Biochemist: The target is UPF0250 protein MOY_02974, with this sequence: MKKDAKKGLRDLRQPAAPPTPKITFPCDYSLKVVGDAAEDFAACVCQVIHRHAPGFDESLIQVVDSRNGRFQSVRIVIKATGEQQLSQLFDALKATGRVHMVV

The starting nanobody is: QLQLVESGGGLVQAGGSMRLSCAASGSISGYIVGWHRQAPGKQRELVAAIYDEITYYDDSVKGRFTISRDNTKNTVYLQMNSLKVEDTAVYYCARSERGYSYLPLYWGQGTQVTVSS

Predicted complex (target, then binder):
């Protein structure tokens, strides 16, 4: 019996990580935009979002302070229409100089 | 190709603690690394993310979980305290392709965490 590479069986039985989920556009896309806490941070973020993903419902955004109050997370759902749109949106958010991370 | 290997999972009683590790075969400096979890029958969800000193936590784990990193070991950790049965899941680490936005492209194989009551 030559198919008995038991070592290979153990390796193969560990499932590889599932493939990265593919986004099917158009879709609702959840964003959490993290930056320094400021009174105008959410407005800054929304201005960029309006330019790149018009039609999002601004009334549904959530602003959440970090544990120590130094950072804010702006949580928003947009209508995503393509990977290039998302990439351009992320670049524009970074270009504000106020965004540390988008998750 | 970047490889990520999770370790540290297992069985723990509710209220207990556990630390997960994610060892990367390449640099994690300058990239966003996230911990995700997937319970049976549920969608995979982001639990925590780290980019340099900036961290993000899902509301369900805030105050209980701490993400950290060691750039010299290319390793990211998830310290999980005050564990609940609801934390039972396969935990995956992932790294983005870009350092300013989290679009995870590289995934580990996952490590099972089981919290018993």
């Amino acid at each position: 019996m030559k198919k008995d590479a038991k070592k290979g069986l153990r390796d193969l039985r560990q499932p590889a990580a599932p493939p990265t989920p593919k986004i099917t556009f158009p879709c609702d896309y959840s964003l959490k935009v993290v930056g320094d806490a400021a009174e105008d941070f959410a407005a800054c973020v929304c201005q960029v979002i309006h330019r790149h993903a018009p039609g999002f419902d601004e009334s549904l955004i959530q602003v959440v302070d970090s544990r120590n109050g130094r950072f804010q997370s702006v949580r928003i759902v947009i209508k995503a229409t393509g990977e290039q749109q998302l990439s351009q949106l992320f670049d524009a958010l970074k270009a504000t100089g106020r965004v540390h991370m988008v998750v | 190709q970047l490889q990520l290997v999770e370790s540290g999972g297992g069985l723990v009683q509710a209220g207990g603690s556990m630390r997960l590790s994610c060892a990367a075969s390449g640099s994690i400096s300058g990239y966003i690394v996230g911990w995700h979890r997937q319970a049976p029958g549920k969608q995979r969800e982001l639990v925590a993310a780290i980019y340099d000193e900036i961290t993000y936590y899902d509301d369900s784990v805030k105050g209980r979980f701490t993400i950290s990193r060691d750039n010299t070991k290319n390793t990211v950790y998830l310290q999980m305290n005050s564990l609940k049965v609801e934390d039972t899941a396969v935990y995956y680490c992932a790294r983005s392709e870009r350092g300013y936005s989290y679009l995870p492209l590289y995934w580990g194989q996952g490590t099972q965490v089981t919290v018993s009551s």

Structural biologist: All the structures and binding effects here come from computation rather than measurement.

Biochemist: Numbering sequentially along each chain, what does the nanobody mutation L105Y do?

Structural biologist: Predicted affinity stays about level. Leu105, in CDR3, has no steady partner on the target, and tyrosine only grazes target Thr20. In the binder's framework, Gln109 gains packing against target Pro18 while Trp107 loses its packing against Thr20.

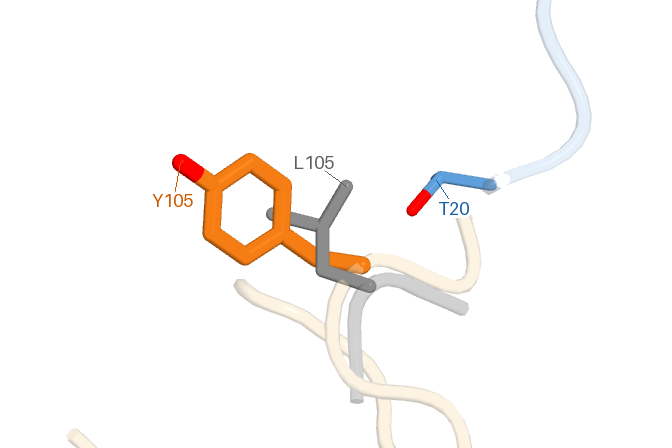
L105Y is shown near target Thr20, with the old side chain gray, the new one orange and the target blue. In every panel, a dashed line is a polar contact in that particular model; the text goes by what most predictions agree on, which may be fewer bonds.

Biochemist: What about R98K?

Structural biologist: There is no real predicted change. Both side chains are positive, and neither holds a steady target contact from this CDR3 position.

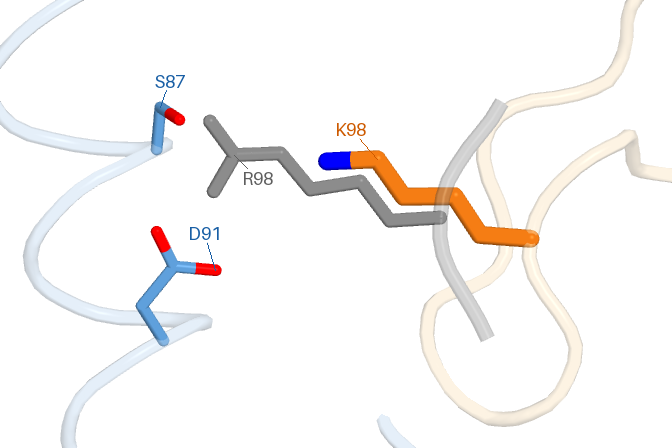
R98K is shown with target Ser87 and Asp91.

Biochemist: And Y51T+L103Q?

Structural biologist: Predicted affinity holds, although the pose shifts. In CDR2, Tyr51 only brushes target His100 and Met101, whereas threonine settles against Met101. In CDR3, glutamine loosens Leu103's contact with target Phe90. The effects may cancel, or both may be small.

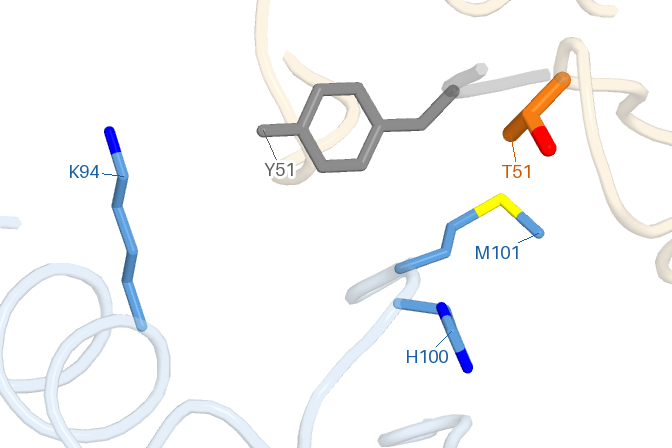
Y51T appears with target Lys94, His100 and Met101.

Biochemist: How does Y51V+L105H compare?

Structural biologist: It brings neither a predicted gain nor a loss. Valine, branched like threonine, also rests against target Met101, while histidine, like Leu105, finds no lasting partner.

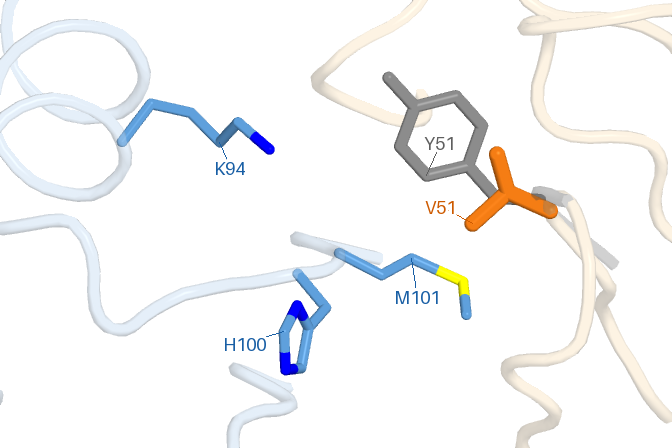
Y51V appears with target Lys94, His100 and Met101.

Biochemist: What happens with A49W+L105Y?

Structural biologist: Predicted affinity falls. This variant has no reliable pose, so its contacts cannot be read. Since L105Y alone is neutral, suspicion rests on A49W. Ala49, in CDR2, lightly touches target Val103, and there may be no room for tryptophan.

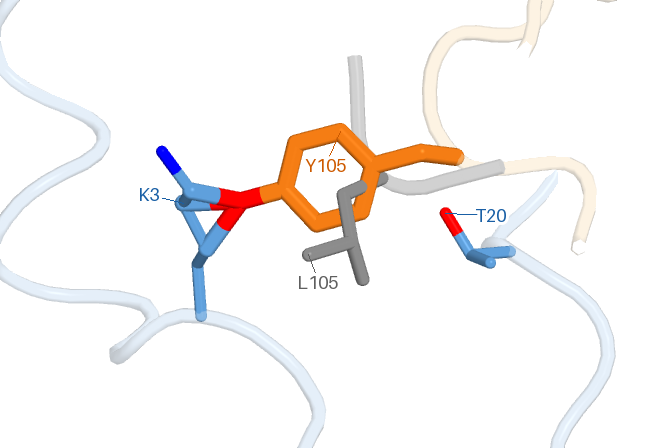
L105Y is drawn with target Lys3 and Thr20.

Biochemist: And L103Y?

Structural biologist: The prediction hardly moves. Tyrosine gives up leucine's packing against target Phe90 and only skims target Tyr29, while binder Tyr56 picks up target Val34 and Ser73.

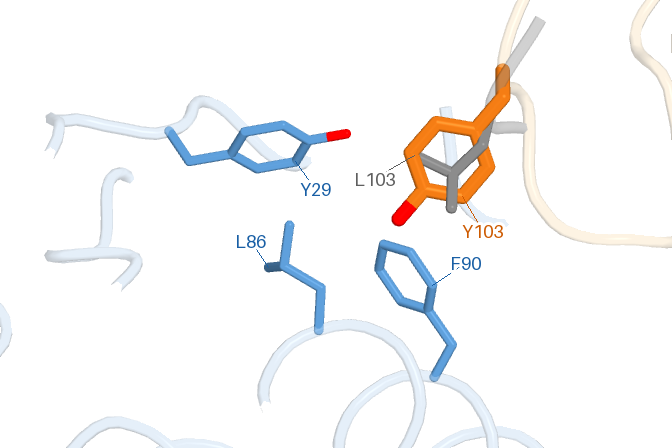
L103Y is shown with target Tyr29, Leu86 and Phe90.

Biochemist: What does R98S+L103F do?

Structural biologist: It leaves predicted affinity much the same. Serine, like Arg98, has no steady contact, and phenylalanine behaves like tyrosine, trading target Phe90 for a glancing touch on Tyr29.

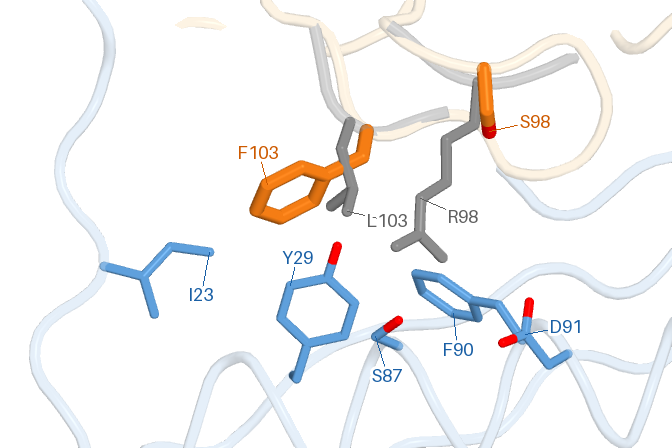
R98S+L103F appears with target Ile23, Tyr29, Ser87, Phe90 and Asp91.

Biochemist: How about Y100F?

Structural biologist: Predicted affinity is essentially unchanged. Tyr100, in CDR3, lies against target Lys94 and forms a backbone hydrogen bond with target Val102. Phenylalanine keeps both and nestles among target Phe90, Leu93 and Val99 through Val102. A broader contact need not be a stronger one.

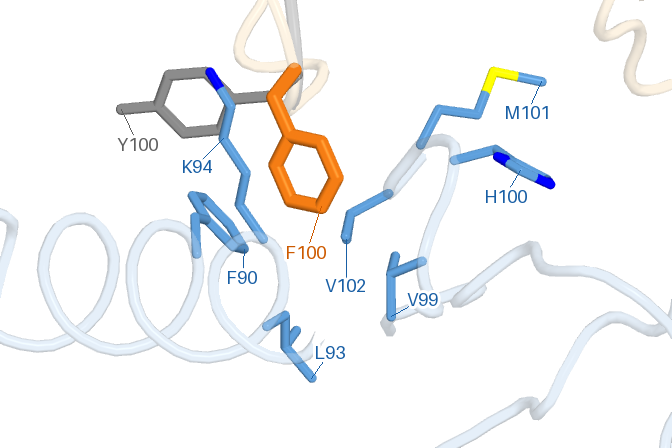
Y100F is drawn with target residues including Phe90, Leu93, Lys94 and Val102.

Biochemist: And Y56H?

Structural biologist: That is a predicted tie. At this CDR2 position, histidine's ring preserves tyrosine's packing against target Lys32 and Val103, which may be why the swap matters little.

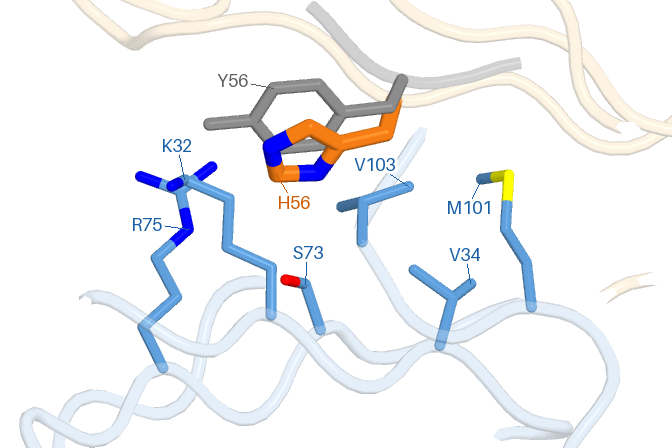
Y56H is shown with target residues including Lys32, Arg75 and Val103.

Biochemist: What comes of L103I?

Structural biologist: Predicted affinity stays flat, so the starting nanobody remains the current lead. Isoleucine loses the contact with target Phe90, while binder Lys62 and Thr66 reach target Ser66 and Arg67, respectively. Leucine's packing here seems dispensable.

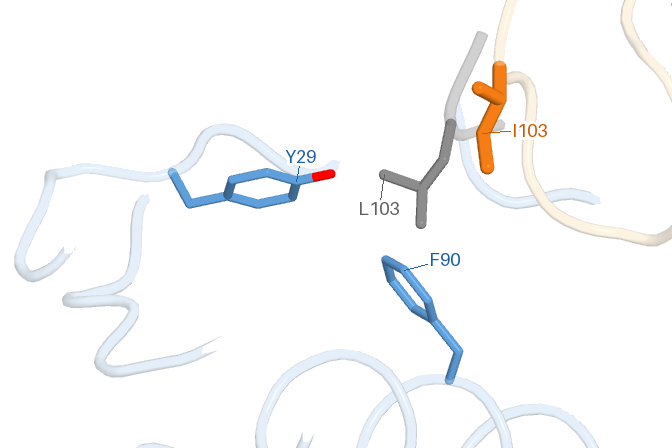
L103I appears with target Tyr29 and Phe90.

Biochemist: What about G99F?

Structural biologist: Predicted affinity rises, making this the current lead. Gly99, in CDR3, has no steady contact, but phenylalanine lies against target Lys94, Val99 and His100. Binder Tyr100 and Tyr102 lose their backbone hydrogen bonds to target Val102, and Tyr102 moves from target Val103 to Tyr29. Burying the new ring against valine and lysine's hydrocarbon stem plausibly outweighs those losses.

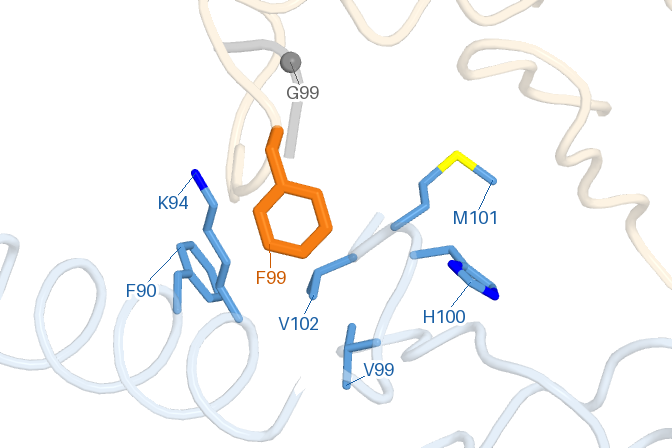
G99F is shown with target residues including Lys94, Val99 and His100.

Biochemist: With G99F in place, what does I32V do?

Structural biologist: It gives a predicted loss. In the current lead, Ile32 of CDR1 spans target Met101 and Val103, while the shorter valine reaches only Met101. Binder Phe99 also loses target Lys94 and His100, so isoleucine's extra carbon may support the surrounding packing. Ile32 stays.

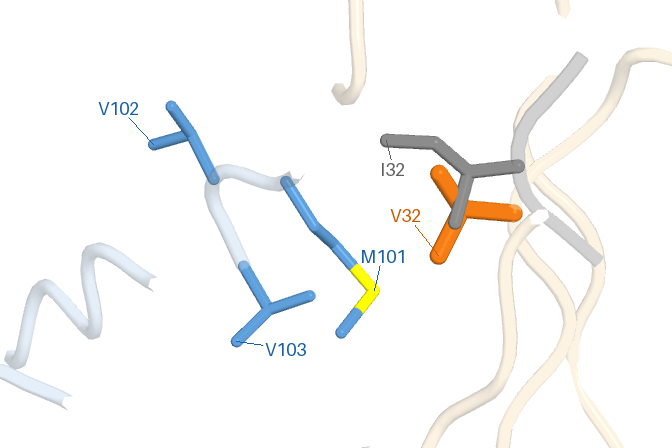
I32V is drawn with target Met101, Val102 and Val103.

Biochemist: And S101P+L103G?

Structural biologist: The predicted gain is large, and both CDR3 mutations join G99F in the current lead. Ser101 only brushes the target, whereas proline presses against target Phe90, Val102 and Val103. Leu103 by now just grazes target Ile23, and glycine has no steady contact. Binder Tyr102 also gains a hydrogen bond to target Glu83. Proline may suit the nonpolar patch and stiffen the loop while glycine lets it turn, but neither is tested alone.

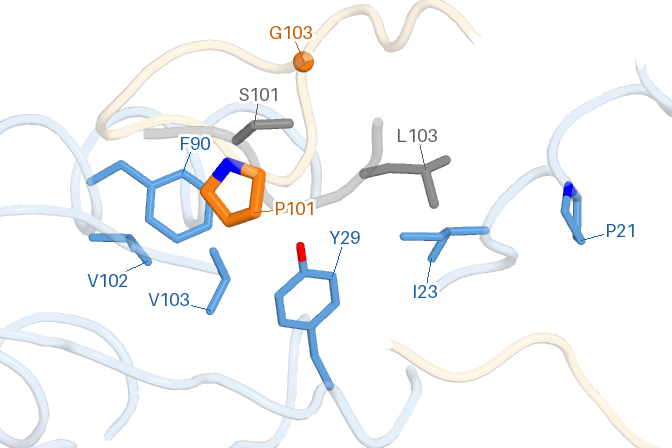
S101P+L103G appears with target residues including Ile23, Phe90, Val102 and Val103.

Biochemist: How does F99R fare?

Structural biologist: Predicted affinity falls sharply, so Phe99 stays. Arginine forms a salt bridge with target Asp91 but gives up the ring's packing against target Lys94 and Val99. Binder Arg98 loses the hydrogen bonds it now makes to the backbone of target His100 and Val102, and binder Tyr100 loses one to Asp91. The new charge pair apparently cannot repay all that.

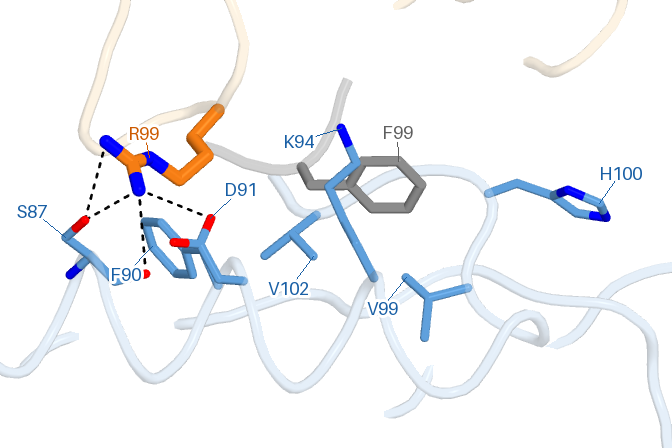
F99R is shown with target residues including Asp91, Lys94 and Val99.

Biochemist: What about Y56D+L105D?

Structural biologist: Predicted affinity rises, and the current lead takes both. Tyr56 lies against target Lys32, Val34, Arg75 and Val103. Aspartate keeps the Val34 contact, forms salt bridges with Lys32 and Arg75, and hydrogen-bonds to target Ser73. Binder Pro101 gains a backbone hydrogen bond to target Tyr29, though binder Tyr102 loses its bond to target Glu83. Position 105 has no steady contact before or after, so charge matching at 56 is a plausible reason, but the gain belongs to the pair.

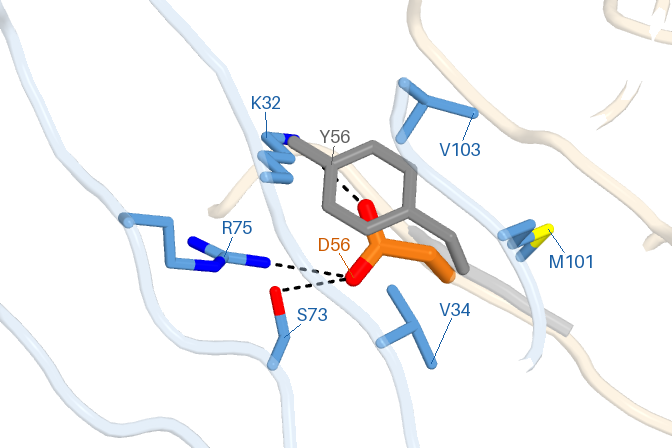
Y56D is drawn with target residues including Lys32, Val34, Ser73 and Arg75.

Biochemist: And E53L?

Structural biologist: Predicted affinity scarcely shifts, and the current lead keeps Glu53. This CDR2 glutamate forms a salt bridge with target Arg70, whereas leucine merely skims target Phe71. The bridge may contribute little, as is common for those exposed to water.

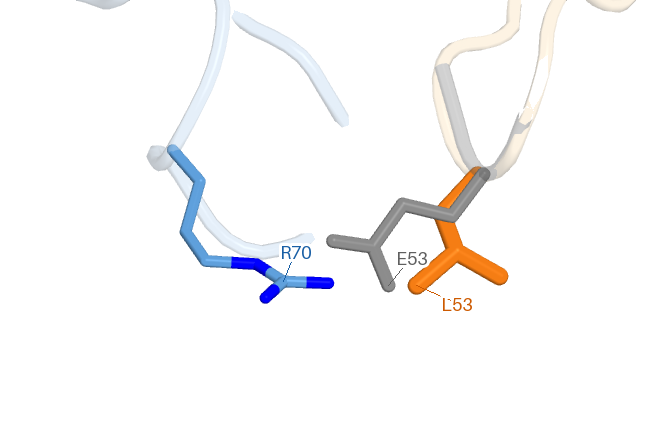
E53L appears with target Arg70.

Biochemist: Which variant is best overall?

Structural biologist: The one carrying Y56D+G99F+S101P+L103G+L105D, with a large predicted gain over the start and a confidently modelled interface. Its sequence is: QLQLVESGGGLVQAGGSMRLSCAASGSISGYIVGWHRQAPGKQRELVAAIYDEITDYDDSVKGRFTISRDNTKNTVYLQMNSLKVEDTAVYYCARSERFYPYGPDYWGQGTQVTVSS

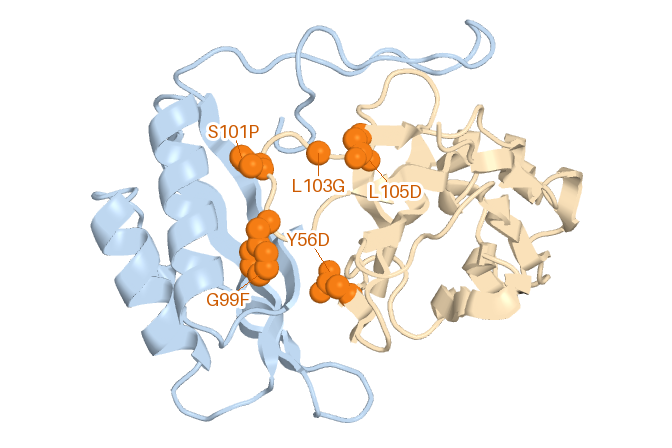
The whole final complex is shown with the target pale blue, the binder pale orange and the side chains that differ from the start as orange spheres.

Biochemist: So what does this target want from a binder?

Structural biologist: The predictions favor nonpolar packing on the target's stretch from Val99 to Val103 and the neighboring helix bearing Phe90 and Lys94. On the binder, that means isoleucine at 32, phenylalanine at 99, and proline at 101 paired with glycine at 103, with Arg98 hydrogen-bonding to the target's backbone. They also favor aspartate at 56, facing target Lys32 and Arg75, at least alongside aspartate at 105.

Binder positions 51, 53, 103 and 105 appear tolerant. The predictions argue against shortening Ile32, replacing the ring at 99 with arginine and, less certainly, putting a bulky side chain at 49.